The target is a DUF433 domain-containing protein.

Target sequence: MAEDLLALVVADPTVGHGQACIRGTRVPVSVVLDCLADGMSDGEIIAEYPSLTVSGIRAAAAYGARLAREDLVPLRTAP

Starting binder: SPEEIIRRYQVAKTNFIRAFERLRAGGGEPDDPDADENGFDVSKIAPALASFLRAIRRYLRLLAALAQ

A model of the two together, with the target as the first chain:
């Protein structure tokens, strides 16, 4: 299930500096996350971005959660 | 204060992960007939997500300042 959602997020180096987008669209994951943070519902988000689906919106949320689990710390200082 | 920024980031990301996990699992509470109808309401993560996005933005600004 989580694997299926993340399969909808793609990072193509030829699209927006390799920015993560929802597959089959040019909608960046960051845009969907901003919509979700604003409290927009599935229907409201799709009204703004008709190429998105509920699964795509959920995929953006899952990607955000994966980023939250990834370490954005100041990184290990190099050797 | 850099320590406060880091702590708020850690708290915000934990809260968002928890909220997302509840949404993913809770929307599918088995055998609940209402689960299909509105069980997966992405708007329920909005407050946690908003806090996380604010905190990560501040944290990234801190990292950029330290790299100077």
């Amino acid at each position: 299930m989580a694997e299926d959602l993340l399969a909808l997020v793609v990072a193509d180096p030829t699209v927006g500096h390799g920015q993560a987008c929802i597959r089959g669209t040019r909608v960046p994951v960051s845009v969907v996350l901003d919509c979700l943070a604003d409290g927009m519902s599935d229907g409201e988000i799709i009204a703004e971005y008709p190429s998105l689906t509920v699964s795509g919106i959920r995929a953006a949320a899952a990607y955000g959660a994966r980023l939250a689990r990834e370490d954005l710390v100041p990184l290990r200082t190099a050797p | 204060s850099p320590e406060e920024i880091i702590r708020r980031y850690q708290v915000a990301k934990t809260n968002f992960i928890r909220a997302f996990e509840r949404l993913r699992a809770g929307g599918g509470e088995p055998d609940d007939p209402d689960a299909d109808e509105n069980g997966f309401d992405v708007s329920k993560i909005a407050p946690a997500l908003a806090s996380f996005l604010r905190a990560i933005r501040r944290y990234l600004r801190l990292l950029a300042a330290l790299a100077q």

All structures and binding outcomes here are computed predictions, and none has been measured in an experiment.

The first step gives the binder tryptophan in place of Phe40 and methionine in place of Leu53, and the modelled interface holds level. The larger ring, in the binder's loop, keeps target Arg58 and reaches target Leu5. On helix 2, methionine adds target Asp34 to the existing contact with target Leu33. The extra reach brings no net benefit, so the starting design remains the current lead.

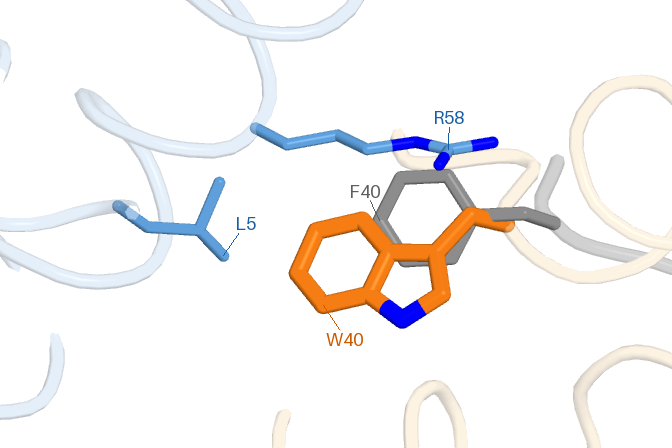
Tryptophan in place of Phe40 beside target Leu5 and Arg58, with the old side chain gray, the new one orange and target residues blue. Throughout, dashed lines are the polar contacts of just the one model drawn; the text counts only contacts that most of the models share.

With leucine in place of both Ala46 and Tyr59, the modelled interface deteriorates. Both sit on helix 2, where Ala46 grazes target Leu36, Ala37 and Gly39, and Tyr59 lies against target Leu72 and Val73. The variant cannot be placed reliably, so crowding at 46 and loss of the ring at 59 are only possible causes.

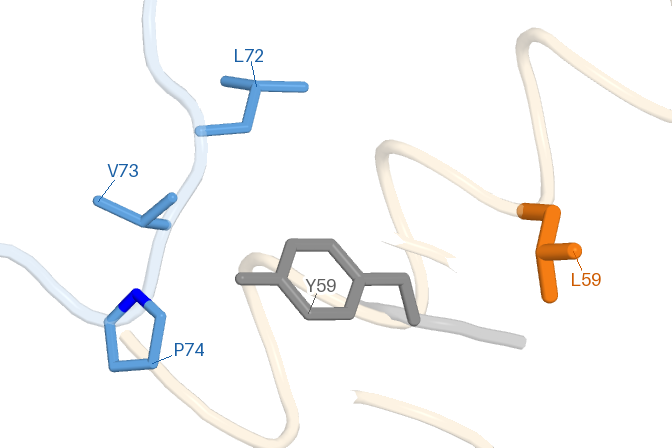
Leucine in place of Tyr59, with target Leu72, Val73 and Pro74.

Next come methionine in place of Leu53 and asparagine in place of Leu63, and the modelled interface deteriorates, leaving the binding mode uncertain. In the current lead these leucines meet target Leu33 and Pro74, respectively. Methionine was tolerated earlier, so suspicion falls on the polar amide at 63, a poor match for a proline ring.

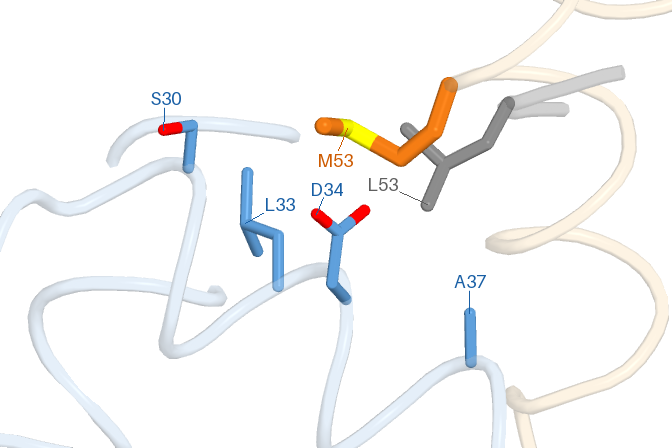
Methionine in place of Leu53, with target Ser30, Leu33, Asp34 and Ala37.

Histidine in place of Lys13 and phenylalanine in place of Leu63 make the modelled interface deteriorate. Lys13, on helix 1, rests against target Ala68, and Leu63 against target Pro74. Rigid rings may fit these spots less well than aliphatic chains, though there is no dependable structure of the variant to check.

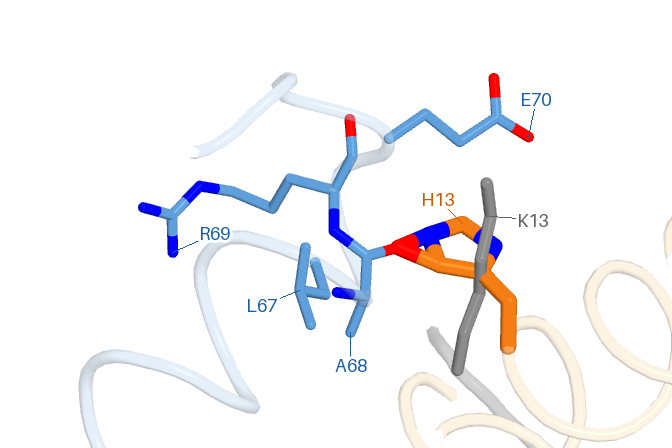
Histidine in place of Lys13, with target Leu67, Ala68, Arg69 and Glu70.

With lysine in place of Ser43 and arginine in place of Ile56, the modelled interface improves. On helix 2, Ser43 only brushes target Gly39 and Met40, and the lysine finds no lasting partner. Position 56 trades hydrophobic contact with target Leu72 for a salt bridge to target Asp71. That charge pair is the likelier source of the gain, although the changes are not tested separately. Both pass into the current lead.

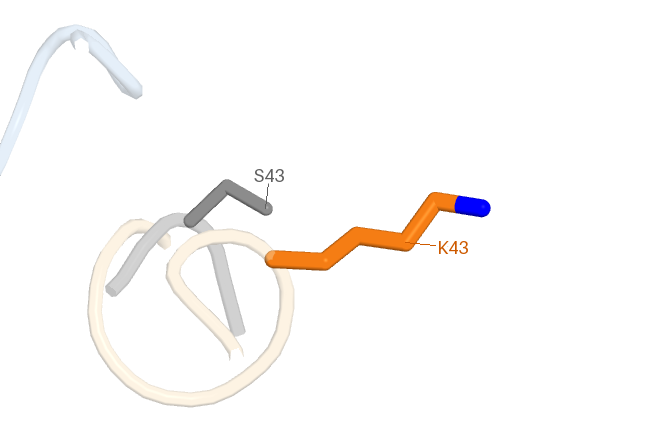
Lysine in place of Ser43, with no target residue near enough to draw.

Glutamate in place of Val42 comes with threonine in place of Ala46, and the modelled interface deteriorates sharply. Val42 skims target Leu36, Met40 and Ser41, while Ala46 now sits against target Ala37. The variant has no clear placement. A carboxylate beside a leucine could be costly, as could a branched side chain where a methyl fitted.

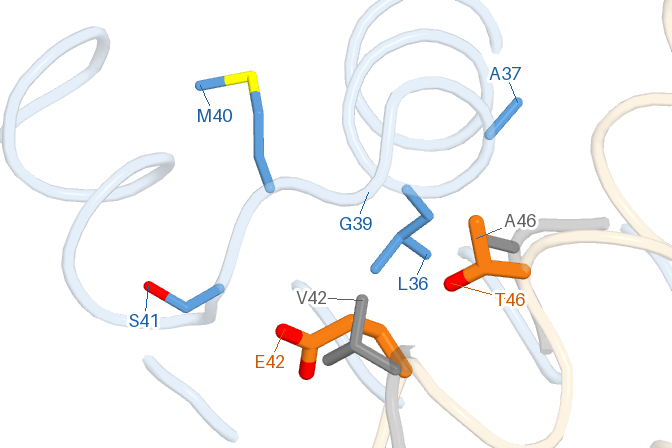
Glutamate in place of Val42 and threonine in place of Ala46, with target Leu36, Ala37, Met40 and Ser41.

Given tyrosine in place of Ile17 and lysine in place of Ala46, the modelled interface deteriorates badly, and the new contacts cannot be trusted. Tyrosine may be too large for the spot Ile17 fills against target Ala68 and Arg69. This is also the third larger residue at 46 to accompany a loss, which suggests little room beside target Ala37.

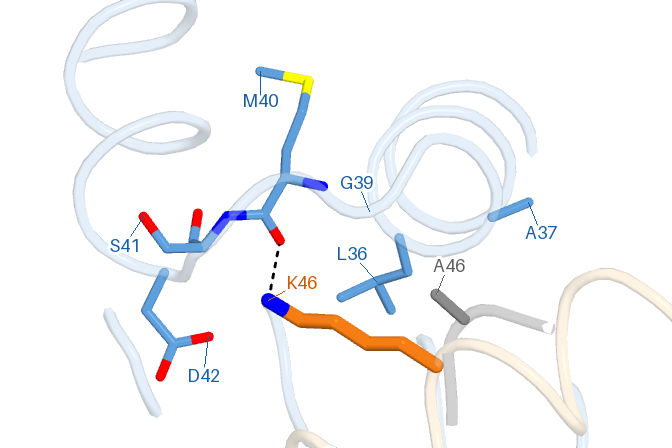
Lysine in place of Ala46, with target Leu36, Ala37, Gly39 and Met40.

Isoleucine in place of both Val42 and Leu53 leaves the modelled interface essentially unchanged. Ile42 meets target Leu36 more fully than valine does, and Ile53 keeps the contact with target Leu33. Both sites seem to accept a similar hydrophobic side chain, but neither change is kept.

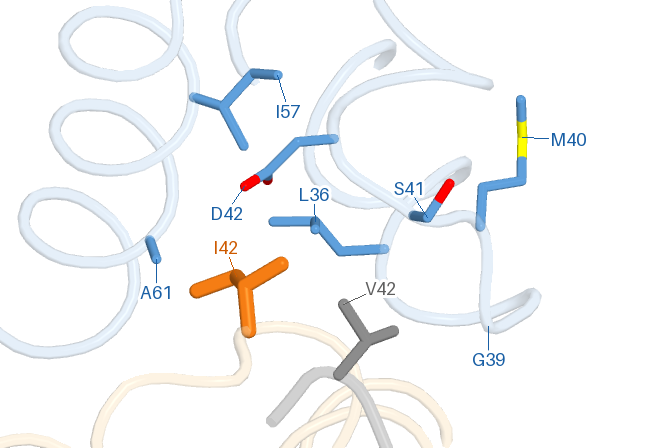
Isoleucine in place of Val42, with target Leu36, Met40, Ser41 and Ile57.

When the binder takes aspartate in place of Phe16 and tryptophan in place of Phe20, the modelled interface deteriorates severely. These helix 1 rings cover a target helix, Phe16 over its Gly64 and Ala65, and Phe20 over its Ala61, Ala62 and Ala65. Such small residues leave a flat, nonpolar surface that suits a ring and offers a charge no partner. Aspartate is thus the stronger suspect, but without a reliable complex, tryptophan's bulk cannot be excluded.

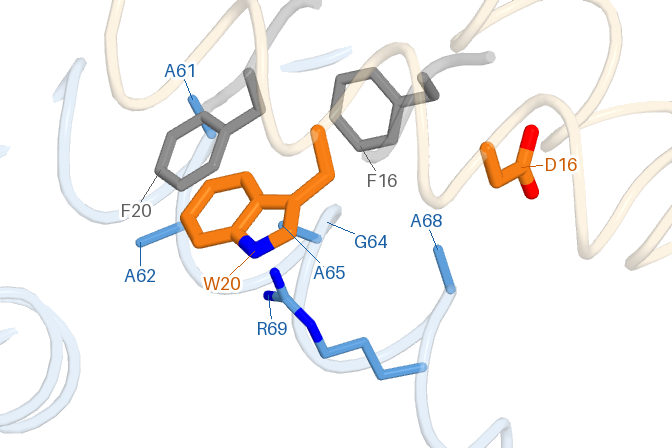
Aspartate in place of Phe16 and tryptophan in place of Phe20, with target Ala61, Ala62, Gly64 and Ala65.

Leucine in place of Ile17 is paired with glutamine in place of Leu23, and the modelled interface improves greatly. Leu17 keeps target Ala68 and Arg69 and adds target Ala65, while position 23 makes no consistent contact before or after. Elsewhere, binder Lys13 gains a hydrogen bond to the backbone of target Asp71, and binder Asp36 settles against target Arg58, although binder Arg24 comes near the like charge of target Arg69. Leucine, branching farther from the backbone, may seat helix 1 better, but an indirect effect of Gln23 is possible. The current lead takes both changes.

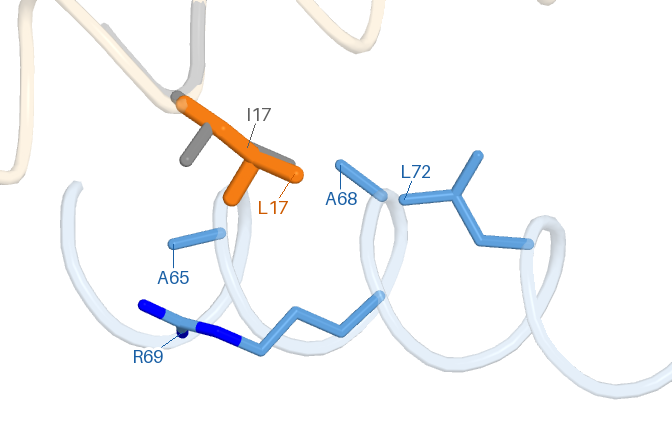
Leucine in place of Ile17, with target Ala65, Ala68, Arg69 and Leu72.

With alanine in place of Arg8 and glutamate in place of Lys43, the modelled interface deteriorates steeply. Position 8 has no regular target partner in either form, and glutamate touches target Ser41 as lysine does. The losses lie elsewhere: binder Lys13 gives up its hydrogen bond to target Asp71, and binder Leu49 leaves target Ala37. Contacts at the changed sites do not explain this.

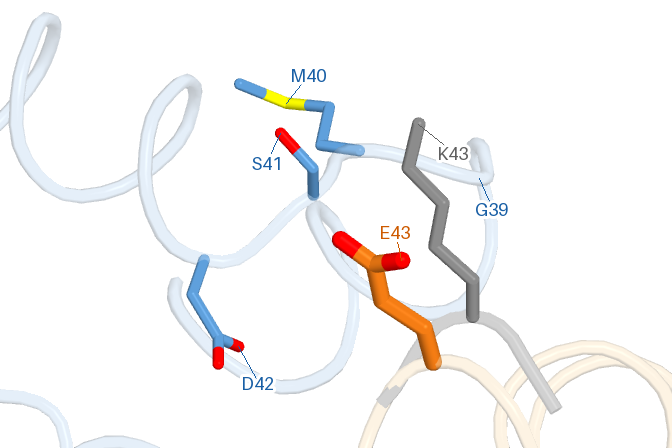
Glutamate in place of Lys43, with target Gly39, Met40, Ser41 and Asp42.

Asparagine in place of both Phe20 and Asp36 causes the modelled interface to deteriorate heavily, with no well-defined complex. Phe20 covers target Ala61, Ala62 and Ala65, and Asp36, in the loop, forms a salt bridge with target Arg58. A small neutral amide supplies neither the ring's surface nor the acid's charge, so either loss could be responsible.

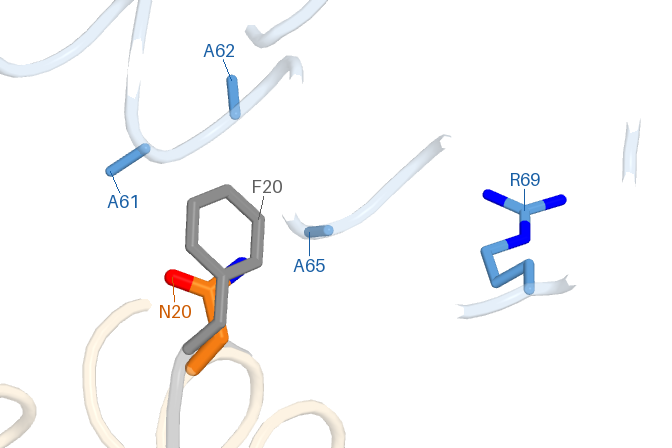
Asparagine in place of Phe20, with target Ala61, Ala62, Ala65 and Arg69.

The next step puts glutamate in place of Lys13 and valine in place of Phe40, and the modelled interface deteriorates greatly. Lys13 touches target Ala68 and donates a hydrogen bond to the backbone of target Asp71. Glutamate cannot donate that bond and may repel the aspartate. Phe40 lies along target Arg58, with a backbone hydrogen bond as well, and valine would cover less of it. Both readings are tentative, since the variant's position is unresolved.

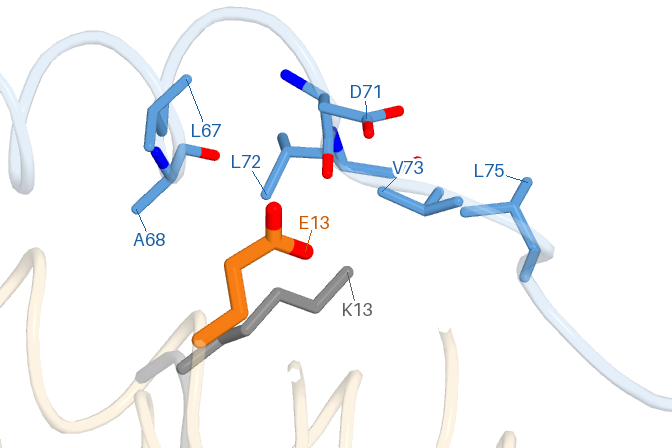
Glutamate in place of Lys13, with target Ala68, Asp71, Leu72 and Val73.

With threonine in place of Phe52 and tryptophan in place of Arg56, the modelled interface deteriorates by a wide margin. Phe52 covers target Leu67 and Ala68, while Arg56 leans on that same leucine and pairs with target Asp71. Neither replacement holds a contact, so helix 2 loses packing and a salt bridge together, and their shares cannot be separated.

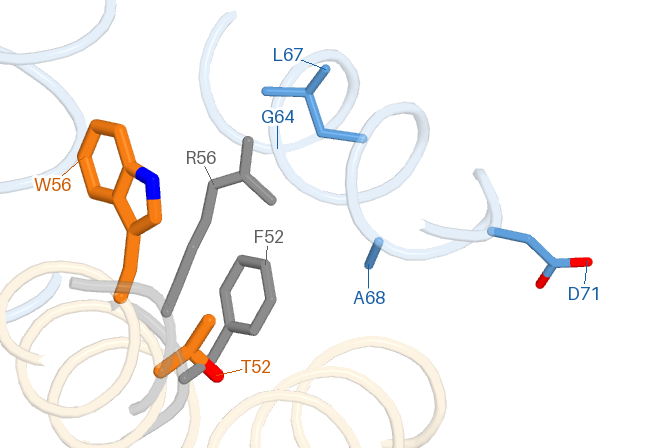
Threonine in place of Phe52 and tryptophan in place of Arg56, with target Gly64, Leu67, Ala68 and Asp71.

In the loop, leucine in place of Asp36 and serine in place of Asn38 make the modelled interface deteriorate. The binder's Leu36 reaches target Leu5 and has a backbone hydrogen bond with target Arg58, but the salt bridge is gone. Binder Val42 also shifts from that arginine to target Ser41. Position 38 has no stable contact either way, making the missing charge the more plausible cause.

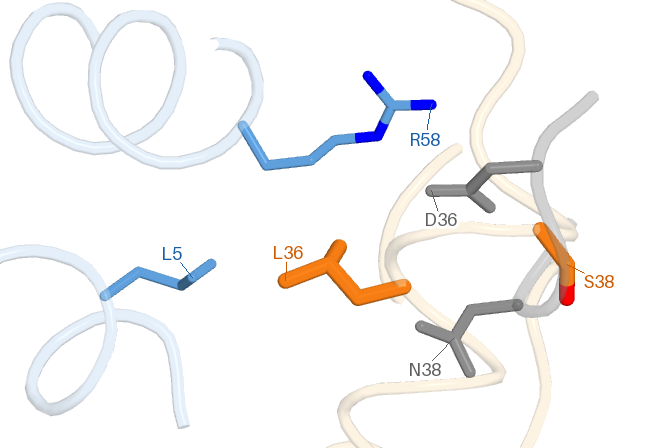
Leucine in place of Asp36 and serine in place of Asn38, with target Leu5 and Arg58.

On helix 1, alanine in place of Glu21 comes with leucine in place of Arg24, and the modelled interface improves. Ala21 gives up the glutamate's salt bridge to target Arg69, and binder Val42 loses touch with target Arg58. Leu24, however, removes a positive charge from beside target Arg69 and rests on target Ala2. Relieved repulsion and new nonpolar contact may outweigh the losses. Both changes are kept.

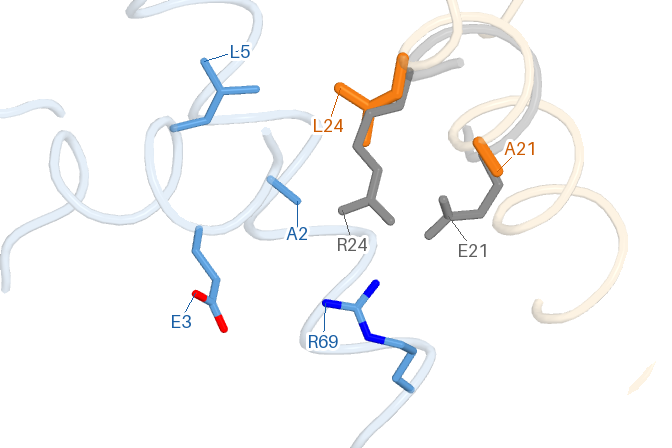
Leucine in place of Arg24 and alanine in place of Glu21, with target Ala2, Glu3, Leu5 and Arg69.

The variant from that last step is the best overall, with a modelled interface greatly improved over the start. It carries Leu17, Ala21, Gln23, Leu24, Lys43 and Arg56.

Final binder: SPEEIIRRYQVAKTNFLRAFARQLAGGGEPDDPDADENGFDVKKIAPALASFLRARRRYLRLLAALAQ

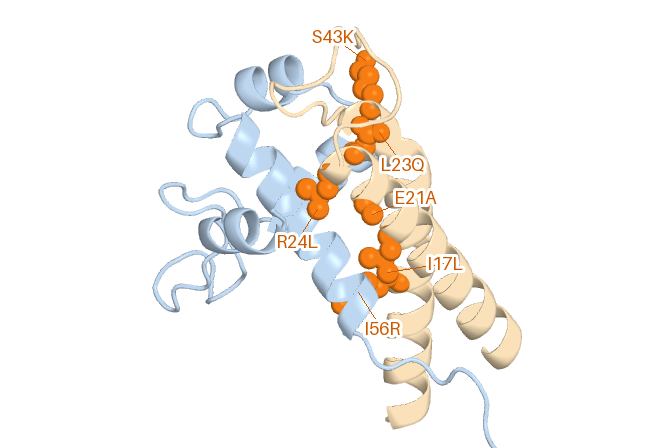
The whole final complex, with the target pale blue, the binder pale orange and the side chains that differ from the start as orange spheres.

Against this target, the predictions favor a nonpolar binder face edged with complementary charges. Helix 1 lays Phe16, Leu17 and Phe20 over the target's alanine-rich helix. Helix 2 sets Phe52 on target Leu67 and Ala68, and aliphatic side chains at 42, 49 and 53 around target Leu33 and Leu36, with a small alanine at 46. At the rim, the preferred designs bring Lys13 and Arg56 to target Asp71, and Asp36 and Phe40 to target Arg58. Because the changes come in pairs, the warnings are inferences: the predictions disfavor bulk at 46, small polar residues at 16, 20 or 52, acids at 13, 42 or 43, and a positive charge at 24 beside target Arg69.